The target is the transcriptional regulator SlyA from Eubacteriales.

Target sequence: MKSLDKSLGMYINYINRKMLRLLSSKLKSYNITTEQWSVLINLVEKDGINQKHLASTVDKDQATLVRILDILEKKNLATRKKCSEDRRSFLIYSTEEGKALEAKVYPIIEDLFKNIINGISKDQLILFLNTLSTLEKNISIEEEKIHGRNSRGPES

Starting minibinder: MRRSKFRKLMALAFRARNRAERRRNDDDDDDDDDDSFSGDFALFLAFVLLMVMLKSDDDDADKVIELAEKLVKN

The predicted pose of the binder on its target:
């Protein structure tokens, strides 16, 4: 029972990390990281996006986003064009190569996820999601009891 | 298009992870937990929604996207 020495929470995290590593491994065959992929798919979804707006959309600071965009540009997957009406802003586009890469990778990642859920029904997945959501909700309620009491104690 | 919906859910999944990681950096006092675990869990939930979409018809897939957007907005 040595594998059961770890908590169930650590086991869920372990499974999630295995899934992420598998995703990363599939993307590595196309010379792209998950971080770079996450930005590229947003550009394929919506071209000509303002750099500041893209940073907000992907929830990353602009310095980190610029570093990722530098890499994507070097790989000819994205391009930046200076906005004529706002000299400090850039409009970001996926290139034809970026669009082609996304189209090539999509069925591979879709098949990966289909294989991971092989033998699992939609109802099982929905039940699992609802269980996790209920646990998170109940834990949050207990956290508010502790933190609310400590921060808003009986004091003046 | 299933591809467009899949892409959107994947994008939302990574956004959820990034949001959780950014929130941890802003609130260091409460965080004794592993930074990567918090972001990874948000991504895991979004991946479960992606898995539900893959088992759903096209009409139900739009509902899954709506739920995923709610996960990111908190």
């Amino acid at each position: 029972m040595k594998s059961l020495d770890k908590s169930l929470g650590m086991y869920i995290n372990y499974i999630n990390r295995k899934m992420l590593r598998l995703l990363s491994s599939k993307l590595k065959s196309y010379n792209i990281t998950t971080e770079q992929w996450s930005v590229l798919i947003n550009l394929v979804e919506k071209d000509g996006i303002n750099q500041k707006h893209l940073a907000s959309t992907v929830d990353k600071d602009q310095a980190t986003l610029v570093r990722i965009l530098d890499i994507l540009e070097k790989k000819n997957l994205a391009t930046r064009k200076k906005c004529s009406e706002d000299r400090r802003s850039f409009l970001i586009y996926s290139t034809e190569e970026g669009k082609a890469l996304e189209a090539k990778v999509y069925p591979i990642i879709e098949d990966l996820f289909k294989n991971i859920i092989n033998g699992i029904s939609k109802d099982q997945l929905i039940l699992f999601l609802n269980t996790l959501s209920t646990l998170e909700k109940n834990i949050s309620i207990e956290e508010e009891k502790i933190h609310g009491r400590n921060s808003r104690g009986p004091e003046s | 298009m299933r591809r467009s919906k899949f892409r959107k859910l994947m994008a939302l999944a990574f956004r959820a992870r990034n949001r959780a990681e950014r929130r941890r950096n802003d609130d260091d006092d409460d965080d004794d937990d592993d930074d990567s675990f918090s972001g990874d869990f948000a991504l895991f939930l979004a991946f479960v929604l992606l898995m539900v979409m893959l088992k759903s018809d096209d009409d139900d897939a739009d509902k899954v996207i709506e739920l995923a957007e709610k996960l990111v907005k908190n």

All structures and binding changes here are computed predictions, not measurements.

The first trial, F14L/R19I/L45M/L50Y, is predicted to improve binding. On the binder's first helix, Leu14 keeps the contacts with target Thr34 and Ser38, while Ile19 stays against target Asp59 without arginine's salt bridge. On the second helix, Met45 reaches target Leu129 as well as Leu132, and Tyr50 remains on target Phe113. Broader hydrophobic contact may help, though no swap can be credited alone. This design becomes the parent.

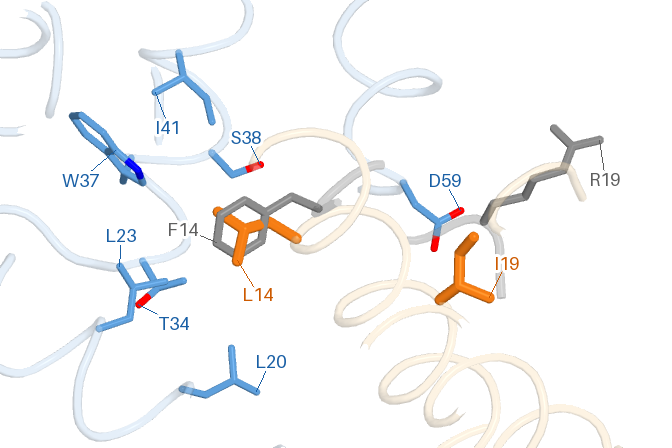
F14L/R19I near target Thr34, Ser38 and Asp59, with old side chains gray, new ones orange and target residues blue. In every panel, a dashed line is a polar contact in that particular model; the text counts only contacts that most of the models share.

A11S/L14Q/F37N is predicted to be severely damaging. Binder Ser11 loses target Ile41, Gln14 moves from target Thr34 and Ser38 to Thr57 and Val58, and Asn37 leaves target Gly9. Each swap makes a nonpolar side chain polar, which probably weakens the packing.

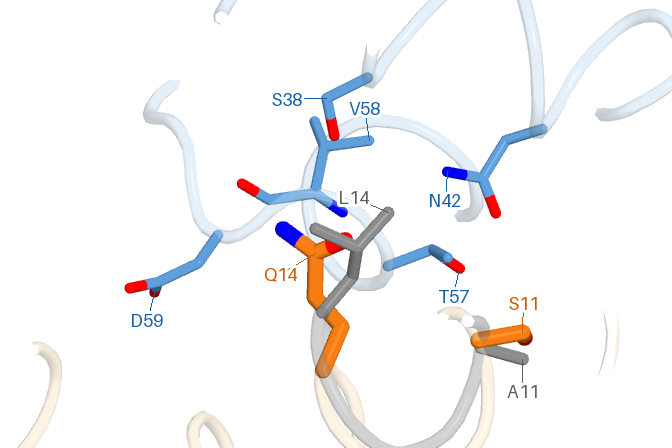
L14Q/A11S near target Asn42, Thr57 and Val58, with the old binder overlaid on the new pose.

A11E/I19K/F44L/Y50M is a poorer predicted binder. Its Glu11 trades target Ile41 for Asn42, and its Lys19 only grazes target Asp59. Binder Leu44 gives up target Ile15, Met19 and Phe128 but gains Leu132, while Met50 keeps target Phe113. A charge near the hydrophobic Ile41 is one plausible cost.

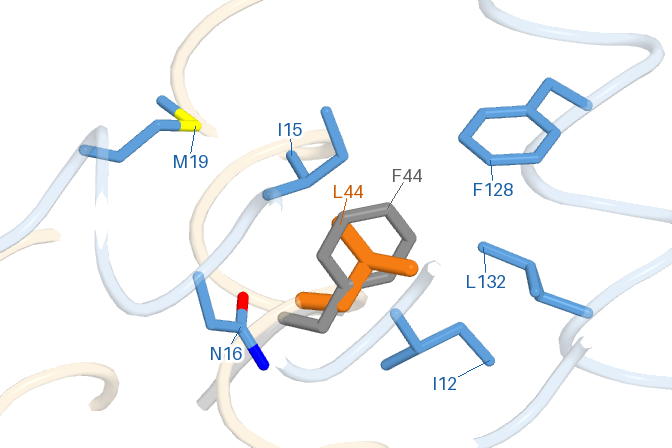
F44L among target Ile12, Met19, Phe128 and Leu132.

F6N/F44N/L49Y is predicted to be tolerated, with no clear gain, so the parent stays. Binder Asn6 replaces ring packing with hydrogen bonds to target Tyr106 and Glu110, and Tyr49 keeps target Leu129. Binder Asn44 abandons the target's hydrophobic patch around Ile12 and Phe128 but hydrogen-bonds to Asn16. The polar contacts may offset the lost packing.

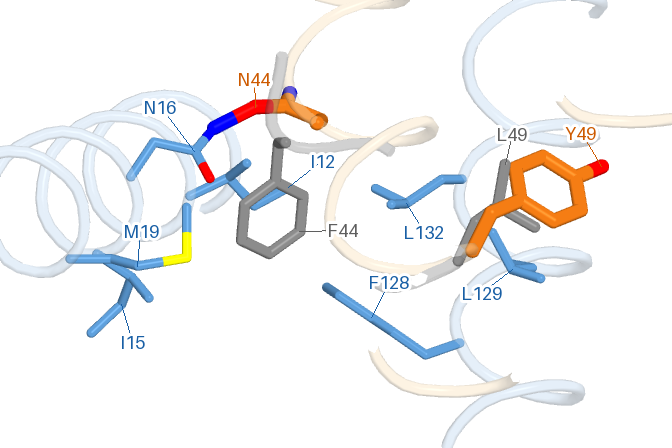
F44N/L49Y near target Asn16, Phe128 and Leu129.

For R3Q/K8R/F41N/S56Q, the predicted effect is negative. Binder Arg8 touches target Glu45 without lysine's salt bridge, and Asn41 loses the hydrophobic contact with target Leu132. These losses seem to outweigh the new contacts of binder Gln3 with target Glu102 and binder Gln56 with target Lys122.

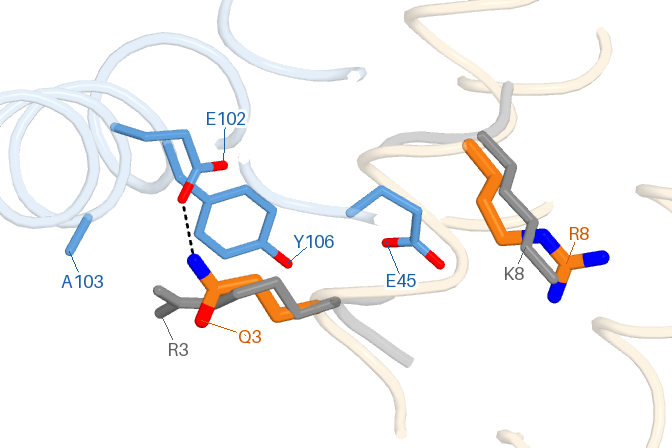
R3Q/K8R beside target Glu45, Glu102 and Tyr106.

S4R/L14Q/I19H is predicted to bind more weakly. The pose shifts, binder Arg4 loses serine's hydrogen bond to target Glu45, and His19 lets go of target Asp59. Binder Gln14 again leaves target Thr34 and Ser38, this time hydrogen-bonding to the backbone of Ser56 and Thr57. A nonpolar residue here may seat the helix better.

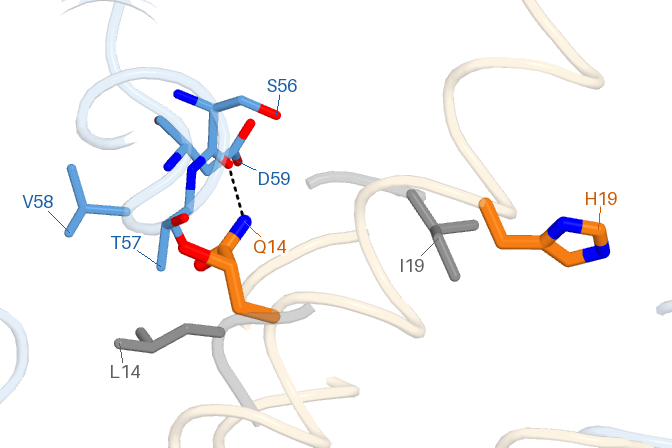
L14Q/I19H near target Ser56, Thr57 and Asp59, with the old binder overlaid on the new pose.

R3K/S4K/D40I/F44E is predicted to impair binding. Binder Lys3 stays on target Tyr106, and Lys4 gains a salt bridge to target Glu45 as binder Lys8 loses its own. Binder Ile40 exchanges a backbone hydrogen bond to target Asn16 for contact with Asn13. Binder Glu44 hydrogen-bonds to that Asn16 but puts a charge against target Ile12 and Phe128, which is probably costly.

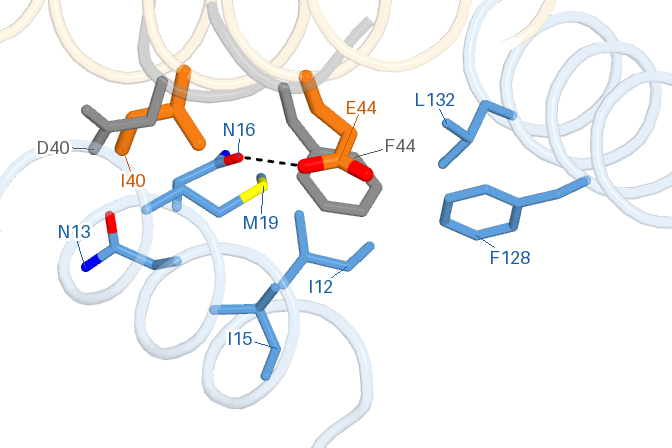
F44E/D40I near target Ile12, Asn13, Asn16 and Phe128.

R7L/N18T/F37M/F44Y is a far poorer predicted binder. The model cannot place it reliably, so its contacts cannot explain why. In the parent, binder Arg7 forms salt bridges with target Glu45 and Glu102, which leucine cannot do, and binder Asn18 hydrogen-bonds to the backbone of target Val58. Either could matter, as could the replaced phenylalanines.

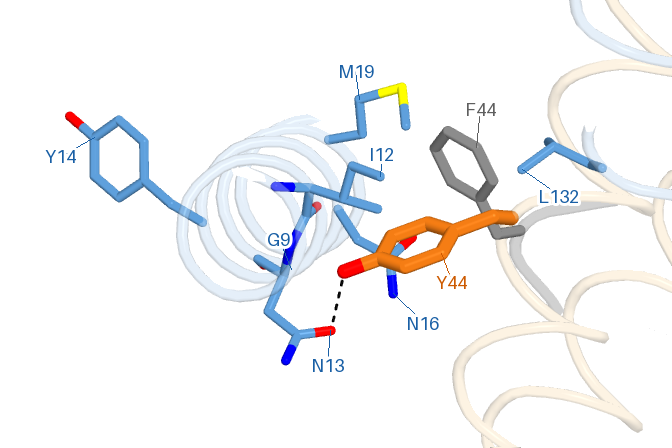
F44Y near target Ile12, Asn16 and Met19.

F6L/K8R/F44L/K55F leaves predicted binding about the same and is not kept. Binder Leu6 holds target Tyr106, and Leu44 fits against target Ile12, Phe128 and Leu132, so neither position seems to need a ring. Binder Phe55 trades a hydrogen bond to the backbone of target Ile120 for wider packing. Binder Arg8 again lacks the salt bridge to target Glu45, suggesting that this loss alone need not be decisive.

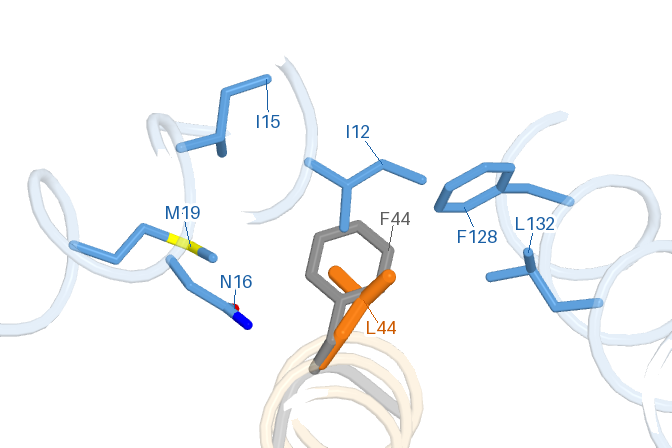
F44L against target Ile12, Phe128 and Leu132.

A11I/A42K/F44L is predicted to be advantageous. Where alanine touched only target Ile41, binder Ile11 also reaches Asn42 and Glu45. Binder Lys42 makes no lasting contact, and Leu44 sits as in the previous trial, which brought no gain. The fuller fit of Ile11 is therefore the likeliest explanation, though it is not tested alone. This design is the new parent.

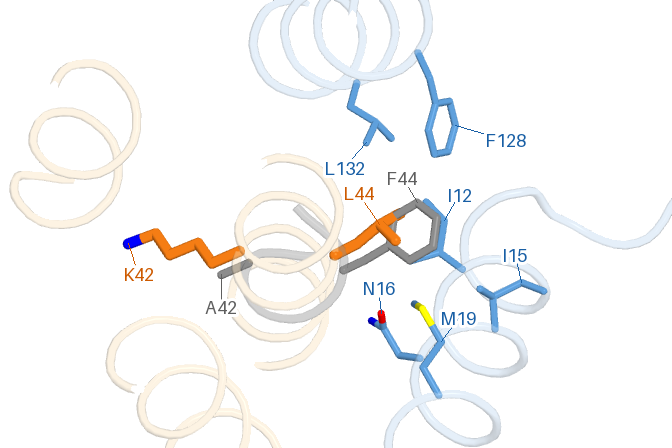
F44L/A42K, with target Ile12, Phe128 and Leu132.

The predicted effect of R17V/D34T/F37W/F41V is neutral, and the parent stands. Binder Val17 keeps target Leu20 but loses Thr34, while Trp37 stays on target Gly9. Binder Val41 retains target Leu132, dropping Ile12 and Ile139. Compensation may come from D34T, which removes a negative charge near target Glu143, and from a new salt bridge between binder Lys42 and target Glu136.

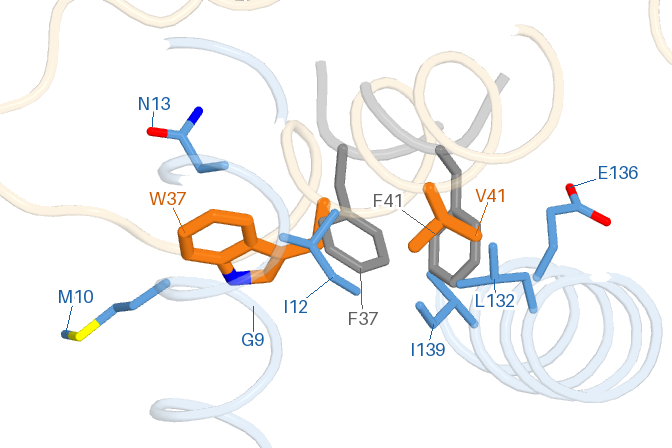
F41V/F37W near target Gly9, Leu132 and Glu136.

R7K/K8L/D40Q is predicted to bind much more weakly. Binder Lys7 preserves the salt bridges to target Glu45 and Glu102 but loses arginine's packing, including against Ile41 and Val44. Binder Leu8 leaves target Glu45, and Gln40 adds a hydrogen bond to target Asn16 without rescuing the design. Position 7 may need arginine's reach as well as its charge.

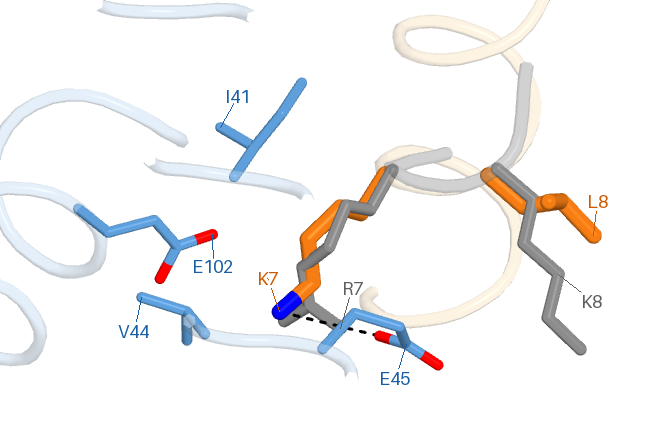
R7K/K8L near target Ile41, Val44, Glu45 and Glu102.

With R3F/V52W/K55Q, the predicted effect is strongly negative. Binder Phe3 loses arginine's salt bridge to target Glu102 and its contacts with Ala103 and Tyr106. Binder Trp52 and Gln55 both lose target Leu125, though they gain other contacts nearby. The lost charge pair and the bulk of tryptophan are both plausible causes.

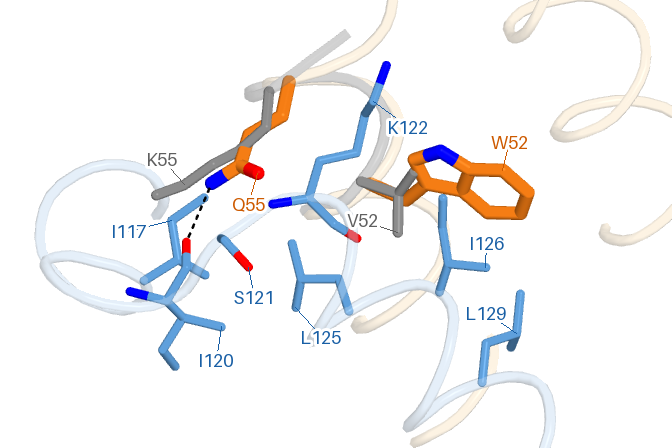
K55Q/V52W around target Ile117, Lys122, Leu125 and Ile126.

R15K/I19Q/F37L/M51F is predicted to be damaging. Binder Lys15 lacks arginine's hydrogen bond to the backbone of target Thr57, Gln19 stays by target Asp59, and Leu37 no longer reaches target Gly9. Binder Phe51 keeps methionine's hydrophobic partners and adds target Met19. The contacts do not single out a cause.

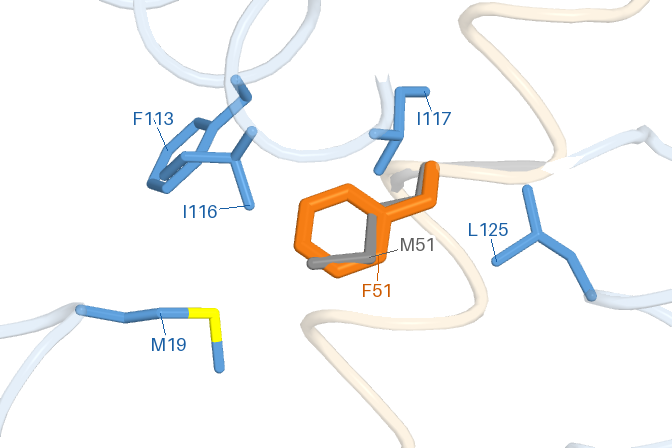
M51F among target Met19, Phe113, Ile117 and Leu125.

R3F/K8D/D60A is predicted to impair binding severely. Binder Phe3 again cannot pair with target Glu102, Asp8 puts a like charge beside target Glu45, and Ala60, on the third helix, loses the salt bridge to target Lys122. Every swap undoes a charge pair, which probably explains the large drop.

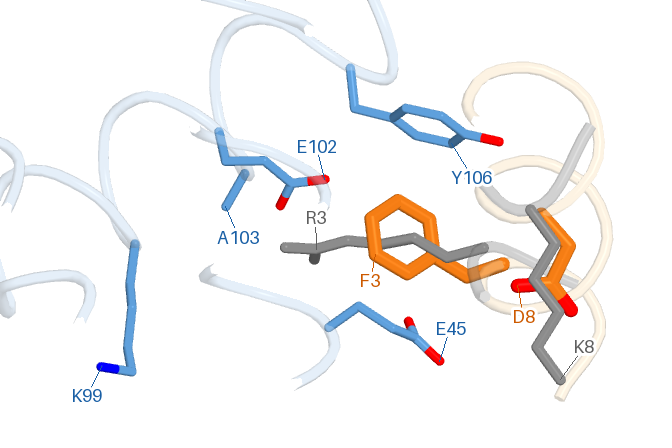
R3F/K8D near target Glu45, Glu102 and Tyr106.

R22Y/F41V/Y50F/K55F is a poorer predicted binder. Its Tyr22 gives up the salt bridge to target Asp59, while Phe50 adds contact with target Ile109. Binder Val41 and Phe55 sit as they did in earlier neutral trials. That points tentatively to the loss of binder Arg22, although the combination could be responsible.

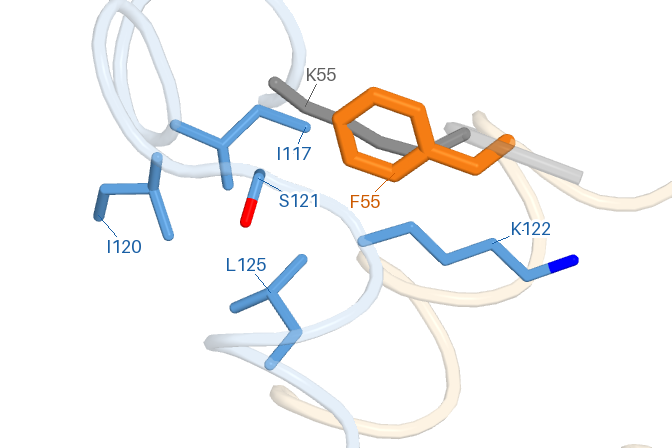
K55F against target Ile117, Ser121, Lys122 and Leu125.

R15K/D40M/V52I is predicted to be tolerated but does not displace the parent. Binder Met40 keeps the backbone hydrogen bond to target Asn16, which needs no particular side chain, and Ile52 extends from target Leu125 and Ile126 to Leu129. Binder Lys15 again lacks the hydrogen bond to target Thr57, so that bond appears dispensable here.

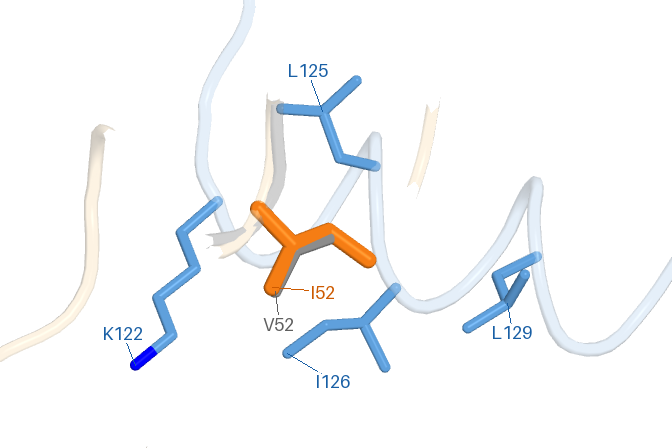
V52I beside target Leu125, Ile126 and Leu129.

The best predicted binder overall carries A11I/F14L/R19I/A42K/F44L/L45M/L50Y, and its modelled interface is confident.

Final sequence: MRRSKFRKLMILALRARNIAERRRNDDDDDDDDDDSFSGDFKLLMAFVLYMVMLKSDDDDADKVIELAEKLVKN

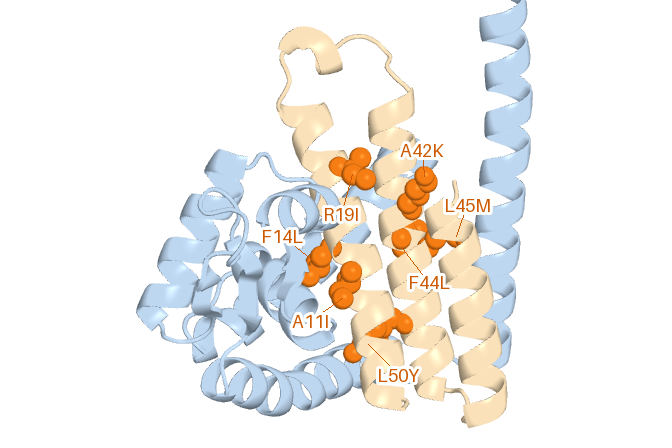
The final complex, with the target pale blue, the binder pale orange and side chains changed from the start as orange spheres.

The predictions favor a first helix that mixes positive charge with nonpolar packing, although every lesson comes from grouped swaps. Binder Arg3, Arg7 and Lys8 meet the target's acidic Glu45 and Glu102, and binder Arg22 pairs with target Asp59. Between them, the model prefers binder Ile11 against target Ile41 and binder Leu14 against target Thr34 and Ser38.

On the second helix, the predictions favor a hydrophobic face. Binder Leu44, Met45, Phe47, Val48, Tyr50, Met51, Val52 and Leu54 cover the target surface formed by Ile12, Met19, Phe113, Ile117, Leu125, Phe128, Leu129 and Leu132, with binder Asp60 pairing with target Lys122 at its edge. Binder positions 6, 40 and 44 allow some variety. The changes to avoid, on these predictions, are polar residues at binder positions 11 and 14, an acid at 8 or 44, replacement of the arginines at 3 and 7, and possibly a bulky ring at 52.